Designing a nanobody against a bacterial DNA protection protein

A glutamate near the start of the target chain sits on a helix beside a hydrophobic patch, where it hydrogen-bonds with the CDR2 loop of a nanobody binder. The target is the DNA protection during starvation protein from Roseobacteraceae. Every structure here, and every gain, loss or lack of change, is computed rather than measured.

Target sequence: MKSNSVKEDTLAAVLGKVFRLYVQSHCYHWNVEGPNFRNMHAMFETQYQTLNGFIDAIAERLRVLGIKAPASLDELLALSNATQVSTAQTTDEMLTNHCADFQRFIDVLRNAIQVLDDVRDDGTVGILSDILKWCEKEHWMMSATMK

Starting nanobody: EVQLVESGGGLVQPGGSLRLSCAASGRPLYSFRLAWYRQAPGKGRELVAGIAVLGTPNYADSVKGRFTISRDNAKNTLYLQMNSLRPEDTAVYYCVAYDIGVIRPGGYYGPDSEYWGQGTLVTVSS

The two are predicted to dock like this:
């Protein structure tokens, strides 16, 4: 397998997953209710603002590598490959779903980093490692909130 | 999940052209890495052409300049335009889709993320 093709597919897959979390954070930001509203509302806002930056970093990395970035909503949706768009109805469901989705993304990032390290793409590994560190901290913060 | 059906194979004289089609159903193709493989009688499968998920093509040296891989996302169809055909191009041609959402250690997408068509026979003979 050509190394540029591996970089393309790996970054595209990560981009889709970040985009899904970005949209989900927006939706939870709009719809959360209850006693912890102000904290949860602010948390989801900070999350989608941060994820927006990561989306841009990944897309621009594709361009640095000479690869086209996604050009349509249909492409972004397909790359997100959302087997499930969260339909959480309560704040507890939103937080539980979001926390689980972050853990799954952490696992994806660890595998993606290994794939890119194997083809010696240190620049991309650096970008993904920054995303990974932030996701791990957010996962901990959400987990602590659920207790 | 995704089902792939190839068509367009047949008998053609050396120097001729054929266009293979691979129609997909179940899921949109623009979330997959796509490829054409071929298998000549008594030989293993070999990669002919691939198109990475965002559109970057690659070709085996033996077909470079003669074959063109493309996809039409609106029709959910992958194509292989084969020009200047030679007798050594005779093979069963397979359409393959790899779900890039399944990222595993070592970069292998695994057999649970590969979808293969049934193949279409191309015979190049005078």
């Amino acid at each position: 397998m050509k190394s540029n093709s591996v970089k393309e597919d790996t970054l595209a897959a990560v981009l889709g997953k970040v985009f899904r979390l970005y949209v989900q954070s927006h939706c939870y930001h709009w719809n959360v209710e209850g006693p912890n509203f102000r904290n949860m509302h602010a948390m989801f806002e900070t999350q989608y603002q941060t994820l927006n930056g990561f989306i841009d970093a990944i897309a621009e990395r594709l361009r640095v590598l000479g690869i086209k970035a996604p050009a349509s909503l249909d492409e972004l949706l397909a790359l997100s490959n959302a087997t499930q768009v969260s339909t959480a109805q309560t704040t507890d469901e939103m937080l539980t779903n979001h926390c689980a989705d972050f853990q799954r993304f952490i696992d994806v990032l660890r595998n993606a980093i290994q794939v890119l390290d194997d083809v010696r793409d240190d620049g991309t590994v650096g970008i993904l490692s920054d995303i990974l560190k932030w996701c791990e901290k957010e996962h901990w913060m959400m987990s602590a909130t659920m207790k | 999940e995704v089902q792939l059906v190839e068509s367009g194979g047949g008998l053609v004289q050396p120097g001729g052209s054929l266009r293979l089609s691979c129609a997909a159903s179940g899921r949109p193709l623009y979330s997959f890495r796509l490829a054409w493989y071929r298998q000549a009688p008594g030989k293993g499968r070999e990669l002919v052409a691939g198109i990475a998920v965002l559109g970057t093509p690659n070709y085996a040296d033996s077909v470079k300049g003669r074959f063109t891989i493309s996809r039409d996302n609106a029709k959910n169809t992958l194509y292989l335009q084969m020009n200047s055909l030679r007798p050594e191009d005779t093979a069963v041609y397979y359409c393959v889709a790899y779900d890039i959402g399944v990222i595993r250690p070592g970069g292998y997408y695994g057999p649970d993320s590969e979808y293969w068509g049934q193949g279409t026979l191309v015979t190049v003979s005078s």

Numbering runs sequentially along each chain, not by an antibody scheme. All mutations are in the binder, and each variant is built on and compared with the best design so far.

Can V102N be regarded as beneficial for engaging the target? Yes, it is predicted to help, and it is carried forward. Neither valine nor asparagine at this CDR3 position holds a lasting target contact. Nearby, binder Pro105 gains packing against target Gln114 while binder Ile103 loses its packing, but these shifts do not clearly explain the gain.

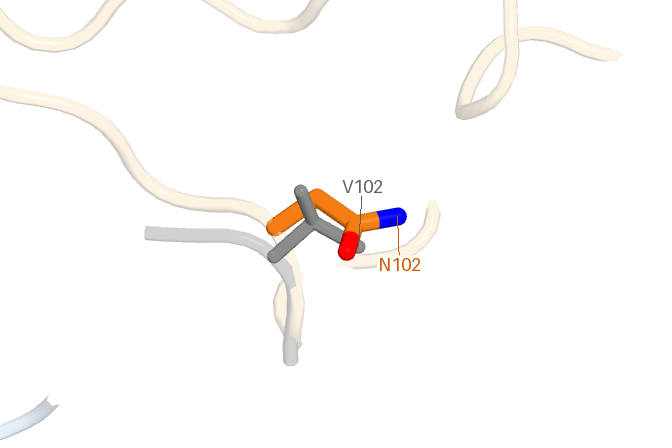
V102N has no target residue near enough to draw; close-ups show old side chains in gray, new ones in orange and target residues in blue. These views use one predicted model apiece and draw its polar contacts as dashes; the description keeps to bonds found in a majority of the models.

Is Y109W expected to enhance or reduce affinity? It is expected to do neither, and is not kept. The CDR3 tyrosine hydrogen-bonds to target Asp9, whereas tryptophan only grazes Asp9 and Met1. That bond may be dispensable, or offset by renewed packing from binder Ile103.

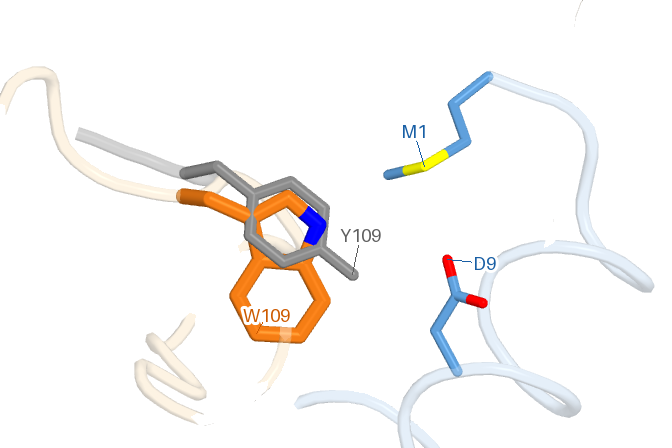
Y109W with target Met1 and Asp9.

What happens to binding if S31R+R104K+Y109F is introduced? Predicted binding stays put, and the variant is set aside. In CDR1, Arg31 hydrogen-bonds to target Asn81, but binder Arg27 loses its bond to the same residue, suggesting an even trade. In CDR3, position 104 remains peripheral, and Phe109 lacks the hydroxyl to bond with target Asp9.

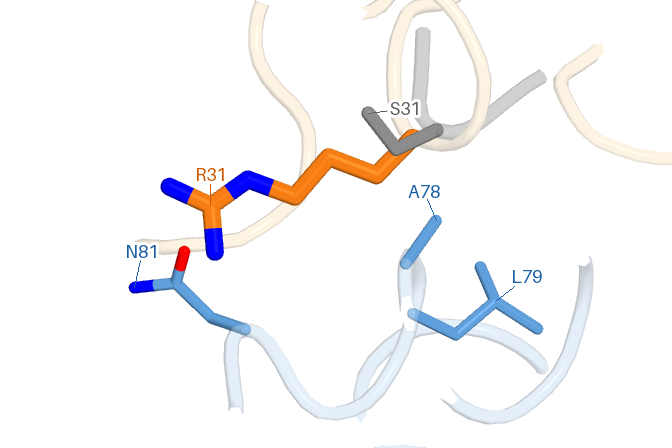
S31R with target Ala78, Leu79 and Asn81.

Should we expect L54I to leave binding intact or change it? The prediction is a change much for the worse, so leucine stays. In CDR2, Leu54 nestles against target Glu8, Ala12, Leu62, Ile67 and Pro70. With isoleucine, the binder cannot be placed reliably. Branching next to the backbone may fit this patch poorly, despite the similar hydrophobicity.

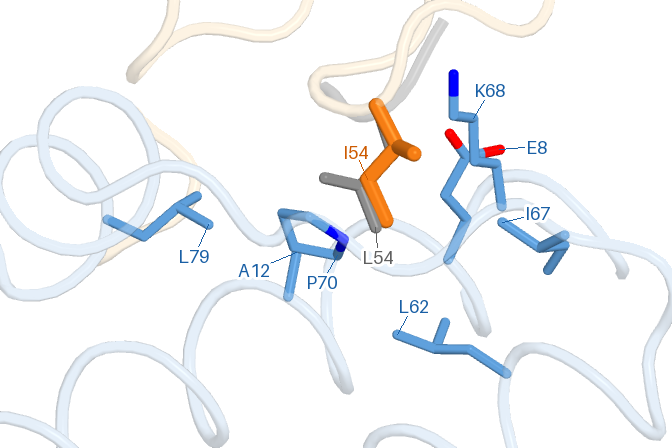
L54I with target Glu8, Ala12, Leu62, Ile67 and Pro70.

Would you expect R33T to destabilise the complex? No, the modelled complex is stabilised, and the mutation is kept. Arg33 in CDR1 forms a salt bridge with target Asp9 and hydrogen-bonds to Ser5. The smaller threonine instead hydrogen-bonds to Asp9 and still touches target Met1, while binder Ser31 gains contact with target Leu79. A short polar group appears sufficient here.

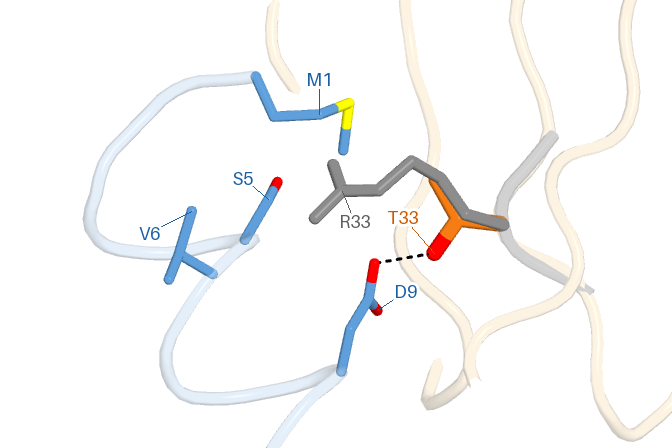
R33T with target Met1, Ser5, Val6 and Asp9.

Can R27Q+Y30L+V53H be considered beneficial? No, it is predicted to be highly detrimental and is dropped. In CDR1, Gln27 loses the hydrogen bond to target Asn81, while Leu30 keeps the tyrosine's packing partners. In CDR2, Val53 lies against target Glu8 and Asp9, bonding to the latter through its backbone; the bulkier histidine meets target Leu79 instead. Either loss could matter, but neither is isolated.

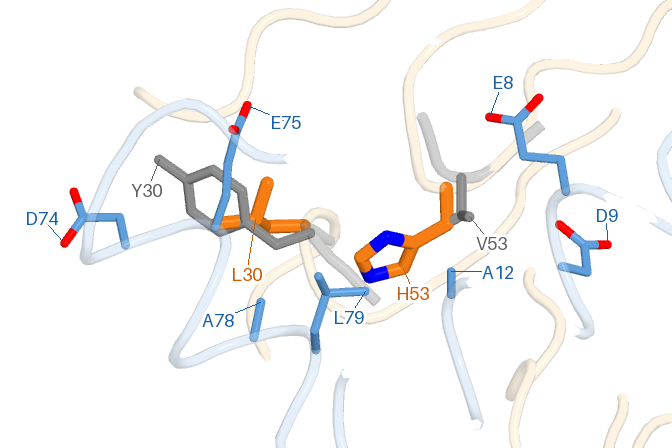
Y30L+V53H with target Glu8, Asp9, Asp74, Glu75, Ala78 and Leu79.

Is S31A expected to raise or lower affinity? Neither is predicted, and serine stays. Alanine rests against target Ala78 and Leu79 just as serine does, so the hydroxyl at this CDR1 position seems to add little.

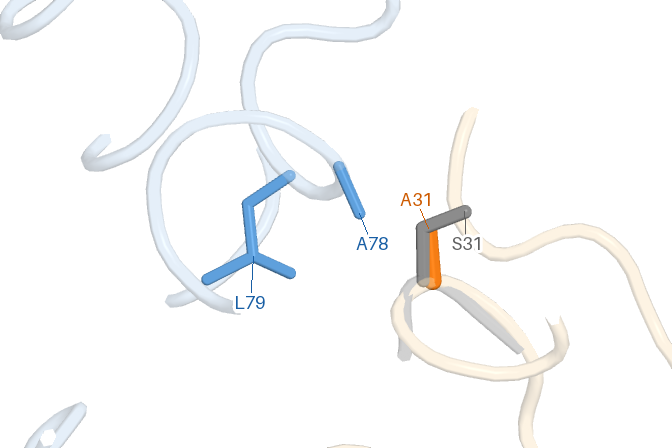
S31A with target Ala78 and Leu79.

Suppose I103V+P105A+G106A is introduced: what happens to binding? Computed binding decreases, and the variant is discarded. This CDR3 stretch loses packing against target Val6, Gln114 and Val115, along with its backbone hydrogen bonds to Asn111 and Asp118. Smaller side chains at 103 and 105, or altered loop geometry without proline and glycine, could be responsible.

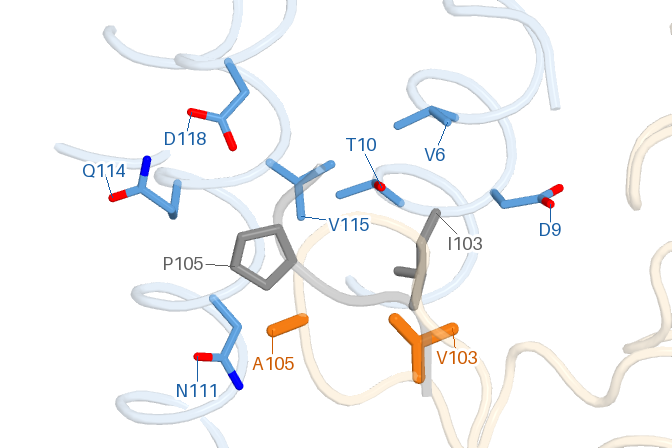
I103V+P105A with target Val6, Asn111, Gln114, Val115 and Asp118.

Should L54F+I103T+G107I leave binding intact or alter it? Predicted binding becomes far worse, and none of these mutations is kept. Binder Phe54 still occupies the hydrophobic patch and Ile107 reaches target Val115, but the binder shifts. Its Thr103 loses target Val6 and Asn111, and its Pro105 leaves target Gln114 and Val115. Disruption of CDR3 is a plausible cause, though no single mutation can be blamed.

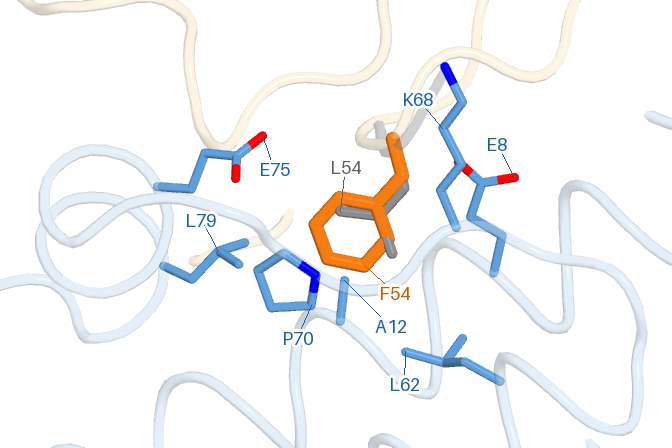
L54F with target Glu8, Ala12, Leu62, Lys68, Pro70 and Leu79.

Would you expect S31A+G106L+G107I to destabilise the complex? Yes, it is predicted to, and it is rejected. Neither bulky CDR3 replacement finds a steady partner, and the backbone hydrogen bond from binder Gly106 to target Asp118 disappears. Since S31A alone is neutral, the glycine replacements are the likely cause, perhaps because they restrict how the loop turns.

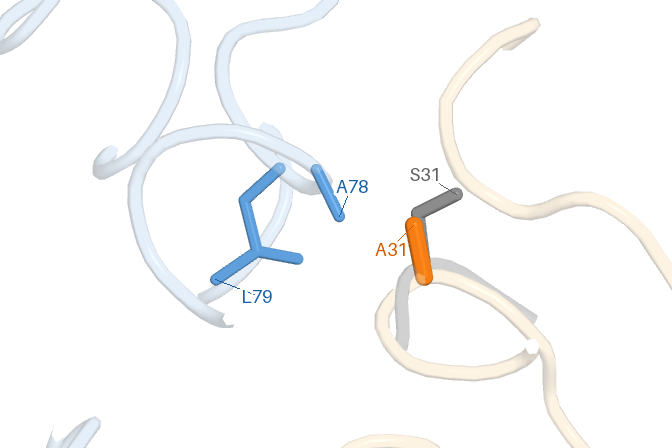
S31A beside target Ala78 and Leu79.

Can Y30A+L54F+G101D be regarded as beneficial for engagement? Yes, predicted binding improves, and this becomes the best design so far. Binder Phe54 keeps leucine's contacts and adds target Lys68 and Leu79. In CDR3, where glycine had no steady partner, Asp101 forms a salt bridge with target Lys17 and a hydrogen bond to Asn81. Binder Ala30 retains only target Glu75, while neighbouring Pro28 picks up target Ala78. Broader packing and charge pairing may both help, but the credit belongs to the combination.

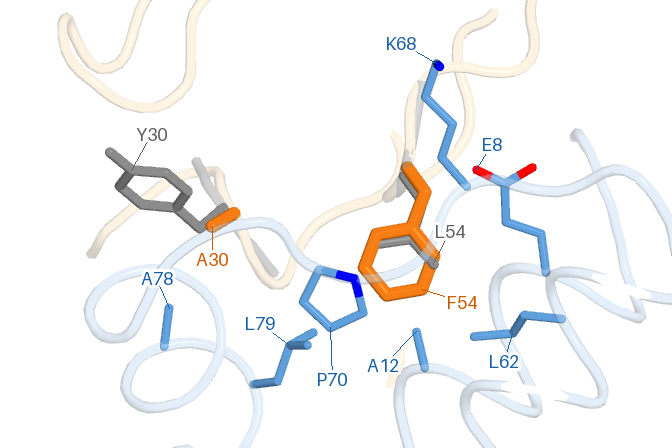
Y30A+L54F with target Glu8, Leu62, Lys68, Pro70, Ala78 and Leu79.

Is F54L+N58D+D101S expected to strengthen or weaken affinity? It is expected to do neither, and is not adopted. The phenylalanine's extra packing and the bonds from binder Asp101 vanish, while Asp58 in CDR2 gains a salt bridge with target Lys2. The new pair may compensate, or the lost contacts may be worth little.

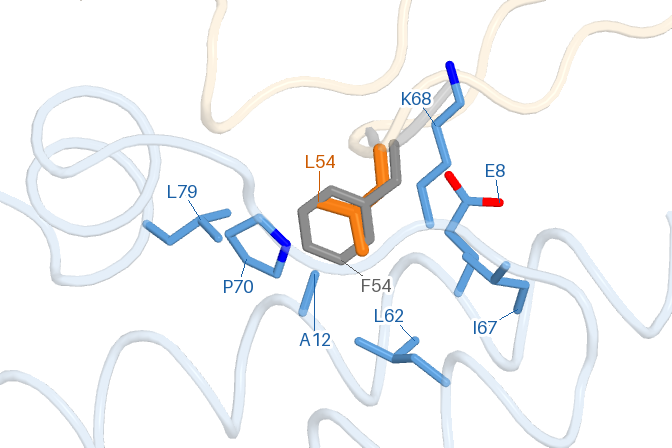
F54L with target Ala12, Leu62, Ile67, Lys68, Pro70 and Leu79.

What becomes of binding with Y109L? Modelled binding holds steady, and tyrosine stays. Leucine gives up a backbone hydrogen bond with target Met1 and packing against Ser3, while binder Tyr108 gains a hydrogen bond to target Asp9. As with tryptophan and phenylalanine, the position appears tolerant.

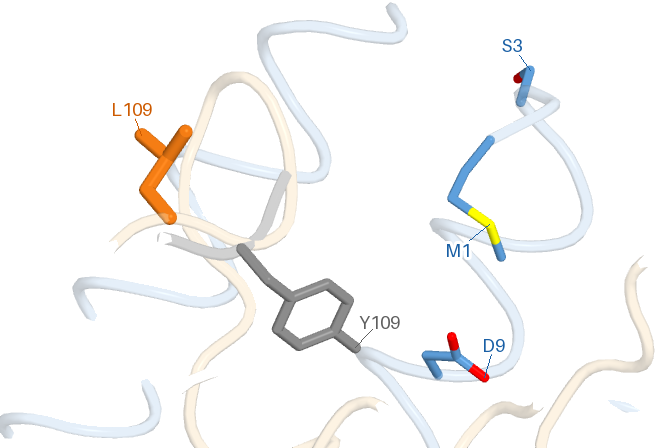
Y109L with target Met1, Ser3 and Asp9.

Should we expect G50A+F54D+Y108W to preserve binding or change it? It is predicted to worsen greatly, with no dependable placement of the binder, and the variant is dropped. Aspartate at 54 would put a negative charge into the hydrophobic patch beside target Glu8. That is a likely cause, although replacing binder Gly50, near target Asn4, or binder Tyr108, against target Lys2, may contribute.

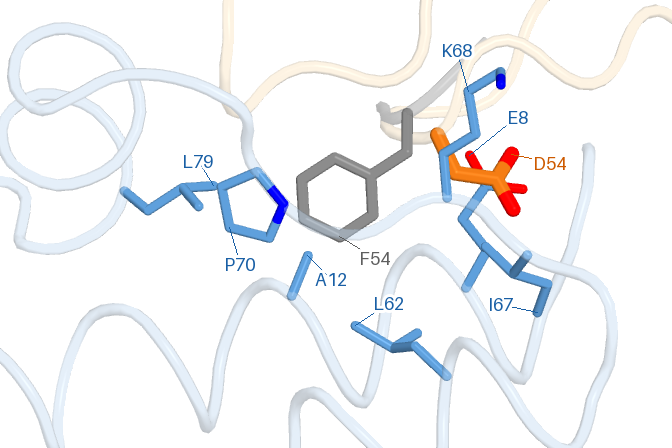
F54D, laid onto the earlier design's pose, with target Glu8, Ala12, Leu62, Ile67 and Pro70.

Would you expect T33R to destabilise the complex? No, computed stability stays about the same, and threonine remains. Arginine restores the salt bridge with target Asp9 and hydrogen-bonds to Ser5 in place of Asn4. Threonine's earlier advantage therefore seems to depend on the surrounding design.

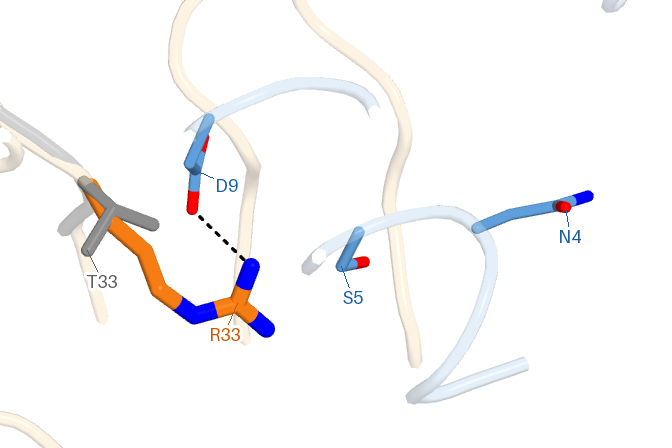
T33R with target Asn4, Ser5 and Asp9.

The best design overall carries Y30A+R33T+L54F+G101D+V102N. It is predicted to bind far better than the start, with a confidently modelled interface.

Final sequence: EVQLVESGGGLVQPGGSLRLSCAASGRPLASFTLAWYRQAPGKGRELVAGIAVFGTPNYADSVKGRFTISRDNAKNTLYLQMNSLRPEDTAVYYCVAYDIDNIRPGGYYGPDSEYWGQGTLVTVSS

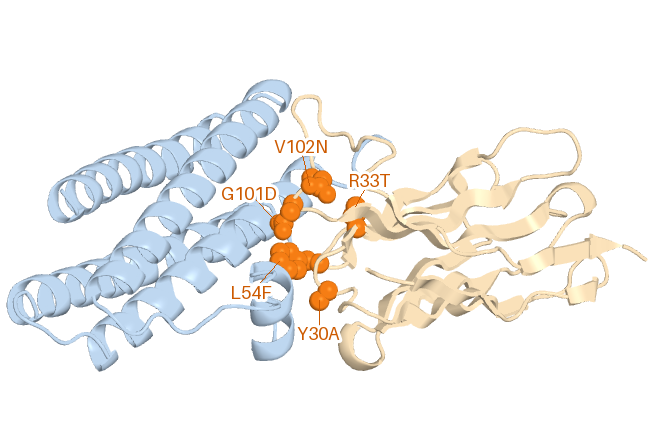
The final complex, with the target pale blue, the binder pale orange and side chains that differ from the start as orange spheres.

The predictions favor a binder whose CDR2 hydrogen-bonds to target Glu8 and Asp9 and places leucine or phenylalanine at position 54 against the hydrophobic patch. Avoid isoleucine there, and probably aspartate. Threonine or arginine at binder position 33 can partner target Asp9. Binder Arg27 and Val53 are prudent to retain, and an aspartate facing target Lys17 or Lys2 is compatible with good predicted binding, though both lessons rest on combined mutations.

In CDR3, the predictions favor Asn102 and keeping Ile103, Pro105, Gly106 and Gly107, the stretch that meets the target helix from Asn111 to Asp118. Avoid crowding this turn with bulky side chains. Binder positions 31 and 109 tolerate varied replacements, with no predicted gain.